# Editing a minibinder against cysteine-rich DPF motif domain-containing protein 1

The target is cysteine-rich DPF motif domain-containing protein 1 from Apocrita, possibly a single domain of it.

Target sequence: MENNKDDKRDVGGNFECSSCKLYEKFDYKGTKPPFARNILFLEDCYVMKDPFSLPNRGEVLVIGGDCSICNKQICSNCSIFYAKRFCNECLTNNVDKFPVQLITKIINTN

Its site combines an exposed strand edge around Leu40 and Phe41 with a loop running from Phe81 to Phe86. The starting binder, 73 residues long, pairs its fifth strand with that edge and lays its second helix against the loop.

Starting sequence: SYDFLMYLNKKGQIVFVDAKGKQITYTIKEAEEFINSLPELAREVFQKGFEYVKKGEAKFIIDKQGNAFLIFN

Predicted starting complex, target first:
């Protein structure tokens, strides 16, 4: 007999971006969404299953993730991903760790 | 679409493709050296993806929203 009760792991949850306050429900948080077997994310993502997109695509929609430094929830549009996800505040506080071209793009130069 | 794609071609070479579709082809050794030269924050993730790509098991992608993932063949 299984003793695992489970809790809410399979139910998904609510995501709110700490920056723009985007609010979405997610179906899965992690690196291996069960509904997209051929994908492995290289860090945890908040993900929706999209069964209504075109039949041959739209199986996974990434809403965002957690900032790798401050751990706040940040949507894809309010974060920068350079191998790991960072919010803008943590990126600017750690600018010496990033390529200058990335920093220039964030500051909106040319 | 994607901001970065890395895959193994049929000649056993590593192909990097940027967001504009520009390609650079490396030997496996050259690609490894490039990845090992990356800043520390990026190096671990690219090295992990490269281990699958160099064996031909997957493609490594950074999408337009910046998510890094592998798609297995």

Every structure and binding effect described here is computed, not measured. Edits are always in the binder, and each design is compared with the working design, the best so far.

## Design 1: L41I/E44W/G66F/A68I

Binder Leu41 rests on target Phe86 and Phe98, and binder Ala68 on target Leu42 and Phe81. The binder's Glu44 and Gly66 only graze the target's Lys84 and Phe81, respectively.

Predicted binding is weaker, and no reliable pose emerges. Added bulk may crowd the interface, but no single edit can be blamed.

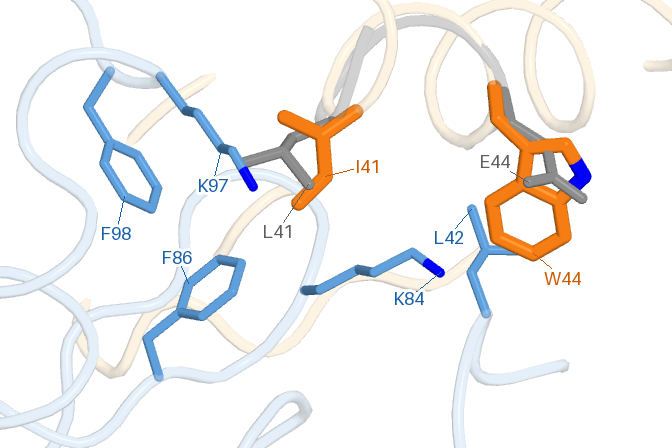
L41I and E44W, laid onto the starting pose, near target Lys84, Phe86 and Phe98, with old side chains gray, new ones orange and target residues blue. Each close-up shows one of several predicted models, with close polar atoms joined by dashes; the text follows the consensus of the predictions, so the two can differ.

## Design 2: A42L

Ala42, in the binder's second helix, sits against target Tyr82.

This edit is expected to hurt, leaving the binder without a dependable placement. The helix probably lies too close to the target loop to admit a leucine.

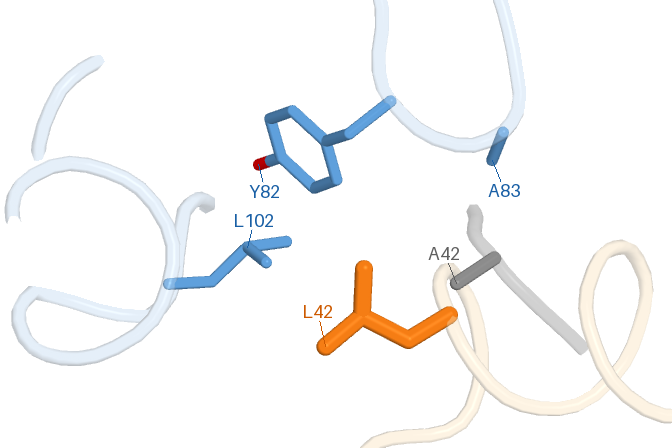
A42L beside target Tyr82, Ala83 and Leu102.

## Design 3: V45S/N67S

Binder Val45 touches target Leu42 and Ala83. Binder Asn67 contacts target Val62 and hydrogen-bonds to Arg85.

Predicted binding is about unchanged, and the edits are not kept. In a shifted pose, the serines retain the Ala83 contact and the Arg85 bond but let go of Leu42 and Val62. Binder Pro39 now meets target Pro99, perhaps compensating.

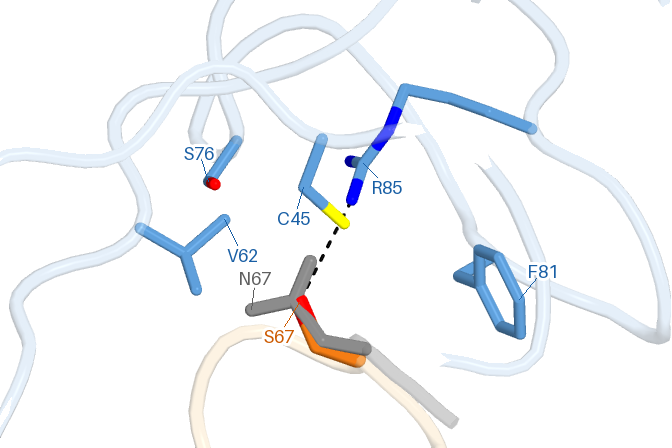
N67S with target Val62, Phe81 and Arg85.

## Design 4: K48M/Q65A/F69W/F72Y

Binder Lys48 brushes target Leu42, and binder Gln65 touches target Ser76. On the binder's strand, Phe69 covers target Ile39 and Phe41, while Phe72 lies on target Leu40 and bonds to the Asn38 backbone.

This is a poorer predicted binder, with no trustworthy pose. The larger rings might disturb strand pairing, though the edits cannot be separated.

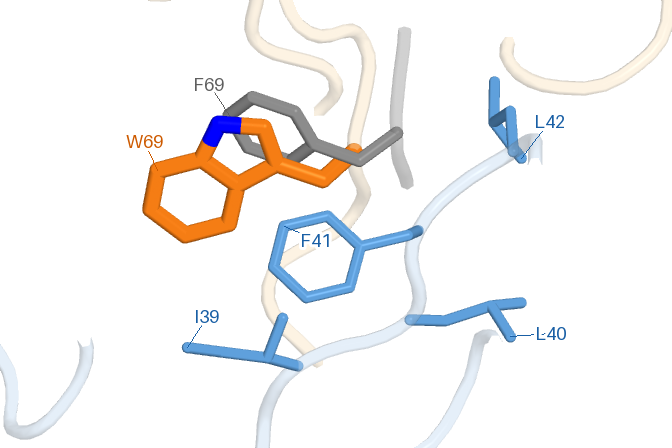
F69W opposite target Ile39, Leu40, Phe41 and Leu42.

## Design 5: E44D/K48R/A68T/L70P

The binder's Glu44 and Lys48 barely reach target Lys84 and Leu42. Its Ala68 and Leu70 form backbone hydrogen bonds with target Leu42 and Leu40, respectively.

The set is expected to hurt, and the complex becomes uncertain. Proline is a plausible culprit, since it lacks the backbone NH used in strand pairing.

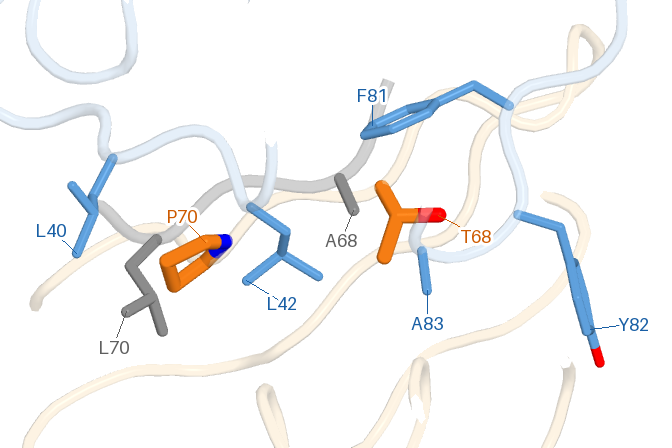
L70P and A68T near target Leu40, Leu42 and Phe81.

## Design 6: K48R/A68M/L70Y/F72E

The side chains of binder Ala68, Leu70 and Phe72 together cover target Leu40, Leu42 and Phe81, with binder Lys48 at the fringe.

Predicted binding weakens, and no clear pose is found. Extra bulk and a carboxylate may suit this nonpolar surface poorly.

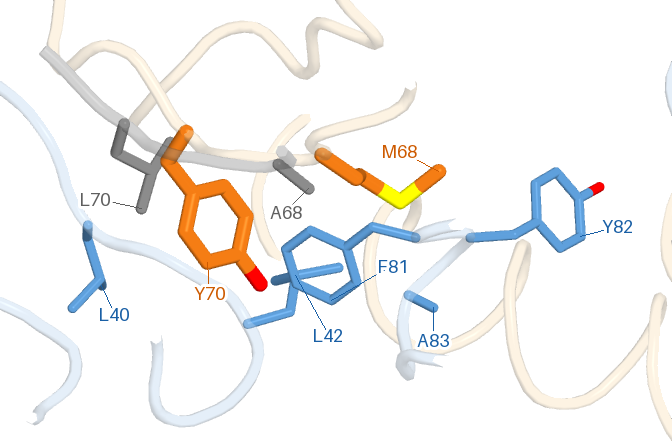
A68M and L70Y facing target Leu40, Leu42 and Phe81.

## Design 7: F46L/G66L/F69W/I71Q

Binder Phe46 contacts target Ala83, and binder Phe69 contacts target Ile39 and Phe41. The binder's Gly66 and Ile71 skim target Phe81 and Asn38.

The result is a poorer predicted binder that lacks a settled pose. It shares F69W with design 4, which casts suspicion on tryptophan without isolating it.

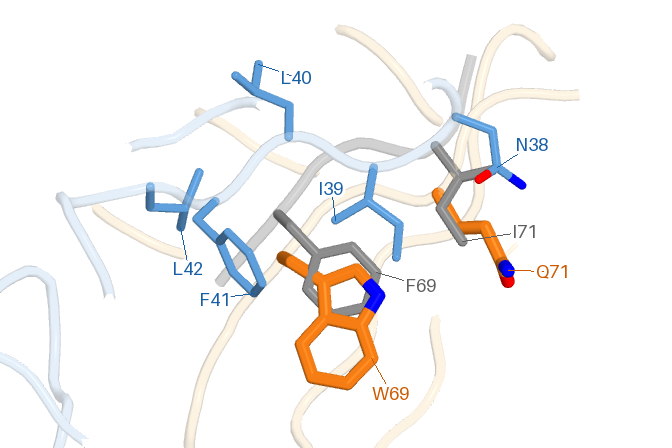
F69W and I71Q along target Asn38, Ile39 and Phe41.

## Design 8: L70I/I71T

Binder Leu70 bonds to the target's Leu40 backbone and leans on its Leu40 and Leu42 side chains. Binder Ile71 hardly touches target Asn38.

Predicted binding is much stronger, and this becomes the working design. The pose shifts, with Ile70 keeping the backbone bond but losing the packing, and Thr71 still only grazing Asn38. These contacts do not explain the gain. Isoleucine, branched at its beta carbon, may favor the strand shape better than leucine.

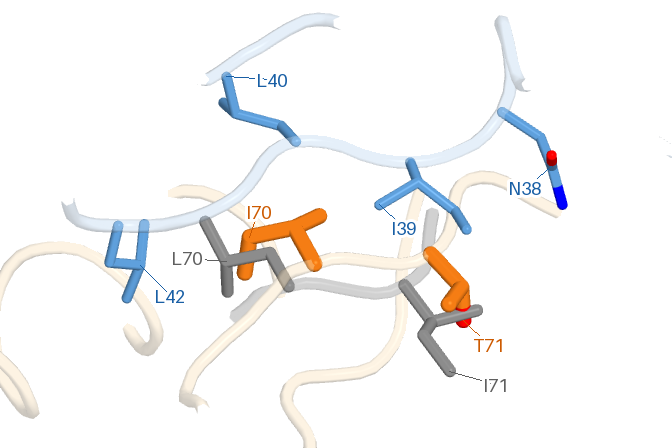
L70I and I71T beside target Asn38, Leu40 and Leu42.

## Design 9: G49A

Gly49, in the binder's second helix, makes only glancing contact with target Leu42.

The edit is expected to help and is carried forward. Ala49 touches Leu42 just as lightly, so the benefit more likely comes from steadying the helix, where alanine is usually preferred to glycine.

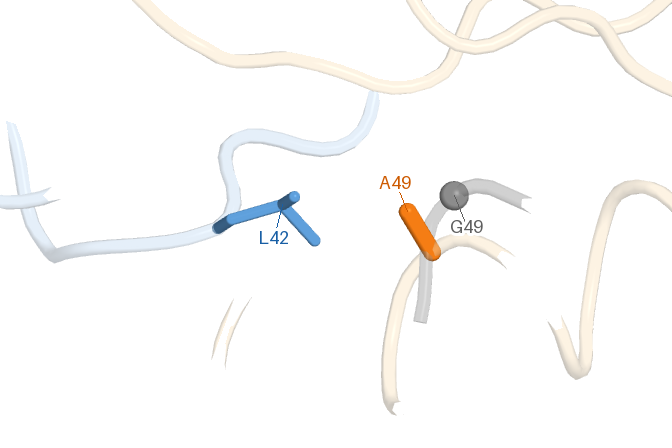
G49A next to target Leu42.

## Design 10: Q47K/F69I

Binder Gln47 has no lasting target contact, while binder Phe69 spans target Ile39 and Phe41.

This is a much poorer predicted binder. Lys47 finds no partner, and Ile69 holds only Phe41. The pose moves: binder Thr71 loses the hydrogen bond it has to target Asn38 in the working design, although binder Gln65 and Ile70 gain packing. A loosened strand end may be responsible.

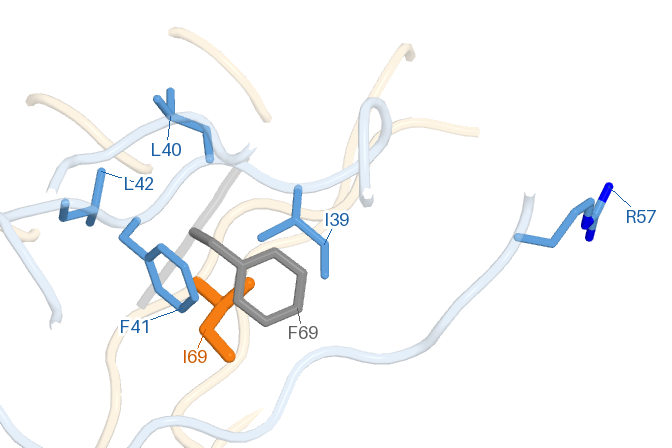
F69I near target Ile39, Phe41 and Arg57.

## Design 11: K48E/Y52F/F69I/T71I

In the binder's helix, Lys48 now rests on target Leu42 and Tyr52 on target Leu40. In its strand, Phe69 covers target Ile39 and Phe41, and Thr71 hydrogen-bonds to target Asn38.

Predicted binding is stronger, making this the working design. Glu48, Phe52 and Ile69 keep their predecessors' partners, while Ile71 gives up the hydrogen bond. Binder Ile70 gains packing on target Leu40 and Leu42, though binder Val45 and Phe72 lose some. Dropping the tyrosine hydroxyl may suit nonpolar Leu40. Evidently neither Ile69 nor losing the Thr71 bond is always costly.

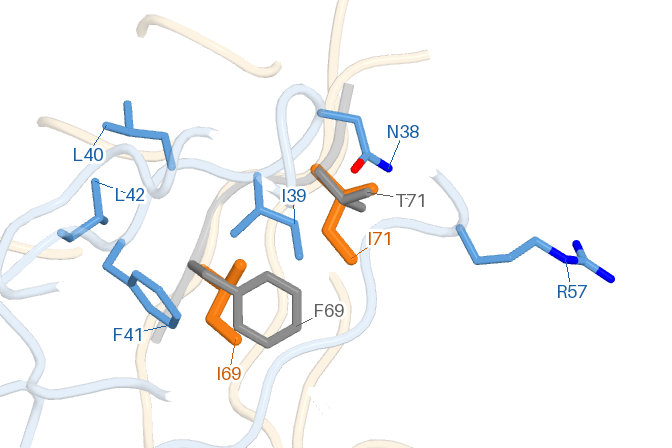
F69I and T71I with target Asn38, Ile39 and Phe41.

## Design 12: K59R/Q65N/I69F/I70L

Binder Lys59 has no steady partner, and binder Gln65 skirts target Val62, Ser76 and Phe81. The binder's Ile69 and Ile70 cover the target strand from Ile39 to Leu42.

These edits are expected to hurt. Phe69 and Leu70 keep the same contacts, Arg59 adds none, and Asn65 grazes only Phe81. The contacts offer little explanation, though a preference for beta branching at binder position 70 would fit design 8.

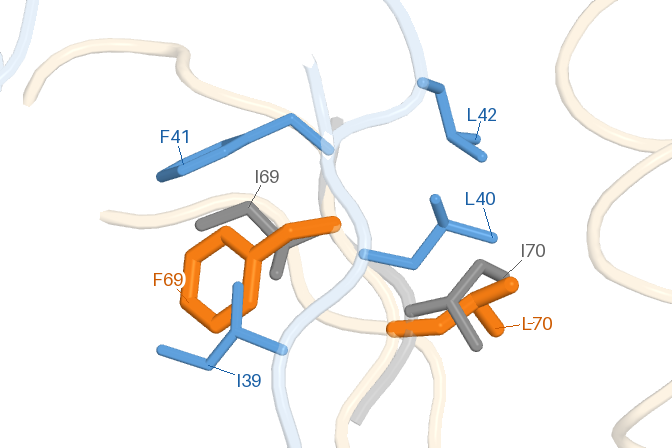
I70L and I69F against target Ile39, Leu40, Phe41 and Leu42.

## Design 13: P39F/L41F/I69L/I70V

Binder Pro39 scarcely meets target Tyr82, and binder Leu41 sits on target Tyr82 and Phe98. The binder's Ile69 and Ile70 line the target strand.

This is a better predicted binder and becomes the working design. Phe39 makes a backbone hydrogen bond to target Tyr82 and lies against Tyr82, Lys97, Phe98 and Pro99. Binder Phe41 nestles among target Ile69, Tyr82, Lys84, Phe86, Lys97 and Phe98. Leu69 keeps its partners, while Val70 holds target Leu40 but releases Leu42. Filling the aromatic patch probably drives the gain, though no edit is isolated.

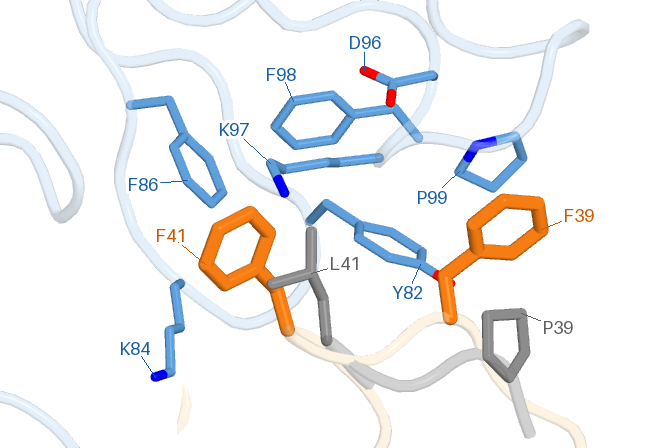
L41F and P39F among target Tyr82, Phe86, Lys97, Phe98 and Pro99.

## Design 14: F41D/A42V/E48F/I71S

Binder Phe41 occupies the aromatic patch, and binder Ala42 abuts target Tyr82. The binder's Glu48 touches target Leu42, and its Ile71 grazes target Asn38.

Predicted binding is far weaker, with no credible pose. Aspartate would put a charge in a largely nonpolar pocket, and valine may crowd the spot that did not take leucine in design 2.

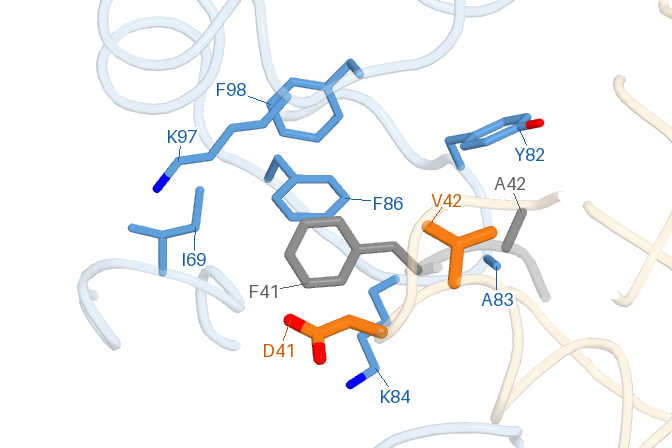
F41D and A42V near target Tyr82, Phe86 and Phe98.

## Design 15: V70T

Binder Val70 meets target Leu40 through both a backbone hydrogen bond and its side chain.

The edit is expected to hurt badly. Thr70 keeps the bond but loses the packing, and binder Phe46 leaves target Ala83. Threonine is nearly valine's shape, with a hydroxyl replacing a methyl, so this position apparently needs nonpolar character as well as branching.

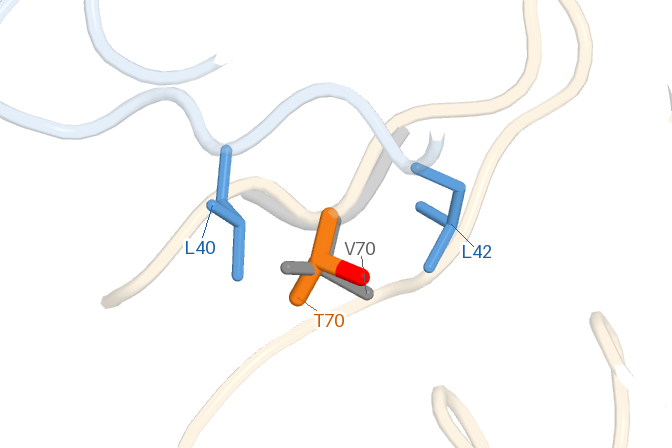
V70T beside target Leu40 and Leu42.

## Design 16: E44D/L69M

Binder Glu44 now forms a salt bridge with target Lys84, and binder Leu69 lies on target Ile39 and Phe41.

Predicted binding hardly moves, so the working design stays. Met69 keeps both partners, while the shorter Asp44 barely reaches Lys84. The salt bridge seems to matter little, unless methionine offsets its loss.

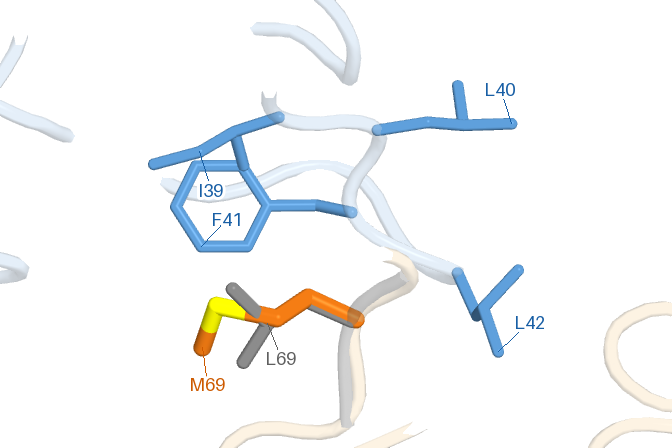
L69M with target Ile39 and Phe41.

## Design 17: A42L/E44R/G66L/F72M

The binder's Ala42 touches target Tyr82, its Glu44 pairs with Lys84, and its Gly66 brushes Phe81. Binder Phe72 lies on target Leu40 and bonds to the Asn38 backbone.

The outcome is a far poorer predicted binder that cannot be placed reliably. A42L is harmful alone in design 2, and Arg44 may add repulsion from target Lys84.

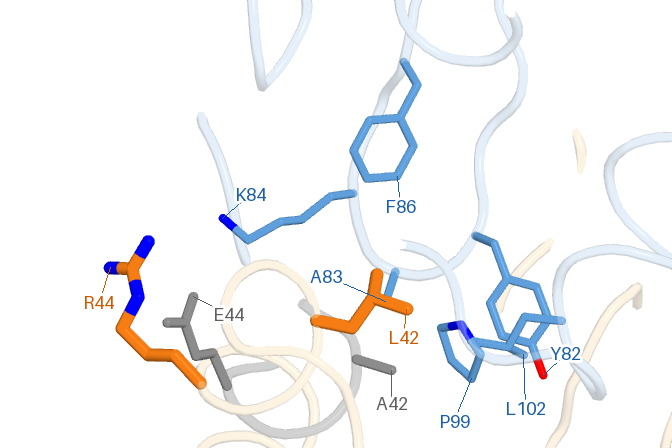
A42L and E44R near target Tyr82, Ala83 and Lys84.

## Design 18: F41W

Binder Phe41 is surrounded by target Ile69, Tyr82, Lys84, Phe86, Lys97 and Phe98.

Predicted binding is weaker. Trp41 keeps all those neighbors except Lys97, suggesting that the larger ring enters the pocket but fits it less well.

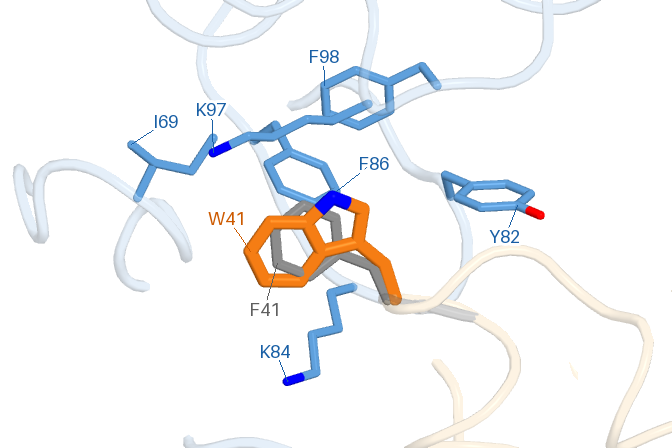
F41W among target Ile69, Tyr82, Lys84, Phe86, Lys97 and Phe98.

## Design 19: F60L/N67I

Binder Phe60 rests on target Leu42. Binder Asn67 touches target Val62 and hydrogen-bonds to Arg85.

The pair is expected to hurt greatly. Leu60 still reaches Leu42, and Ile67 contacts target Phe41 and Val62 but loses the Arg85 bond, which binder Gly66 picks up through its backbone. Farther off, binder Phe39 loses its bond to target Tyr82 and its hold on Lys97 and Phe98. That distant loss may account for much of the drop.

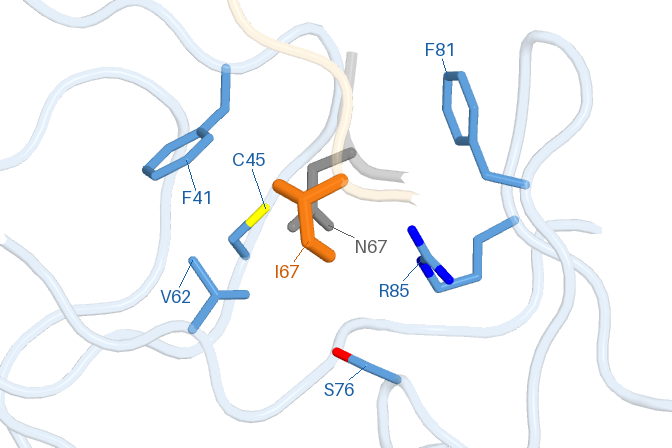
N67I near target Phe41, Val62 and Arg85.

## What the predictions favor

Design 13 is the best overall, with a confidently modelled interface and much stronger predicted binding than the start. Its net edits are P39F/L41F/K48E/G49A/Y52F/F69L/L70V.

Final sequence: SYDFLMYLNKKGQIVFVDAKGKQITYTIKEAEEFINSLFEFAREVFQEAFEFVKKGEAKFIIDKQGNALVIFN

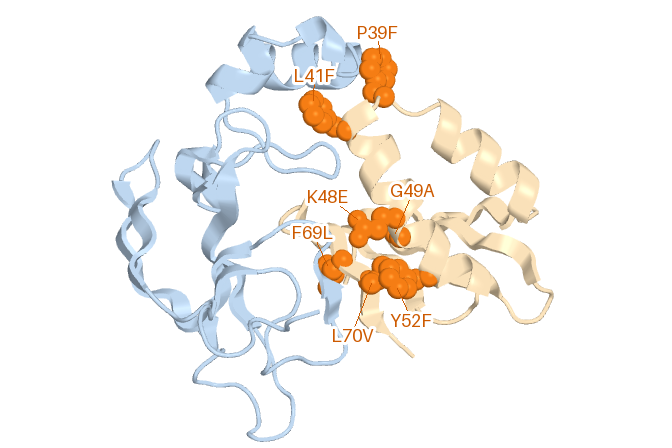
The final complex, with the target pale blue, the binder pale orange and side chains that differ from the start as orange spheres.

Along the target's strand edge, the predictions favor backbone pairing of binder positions 68, 70 and 72 with target Leu42, Leu40 and Asn38. Position 70 does best with a nonpolar, beta-branched residue, valine or isoleucine. Position 69 accepts several hydrophobic side chains over target Ile39 and Phe41. Binder Phe52 and Phe60 cover target Leu40 and Leu42, and alanine at 49 likely firms the helix.

At the patch around target Tyr82, Phe86 and Phe98, they favor phenylalanine at binder positions 39 and 41, with a small alanine at 42. A polar residue at 67 that can bond to target Arg85 appears useful, while the salt bridge from 44 looks optional.

The clearest things to avoid, each tested alone, are leucine at binder position 42, tryptophan at 41 and threonine at 70. On weaker evidence from combined edits, the predictions also disfavor proline in the pairing strand, larger residues at 66 and 68, tryptophan at 69 and a charge at 41.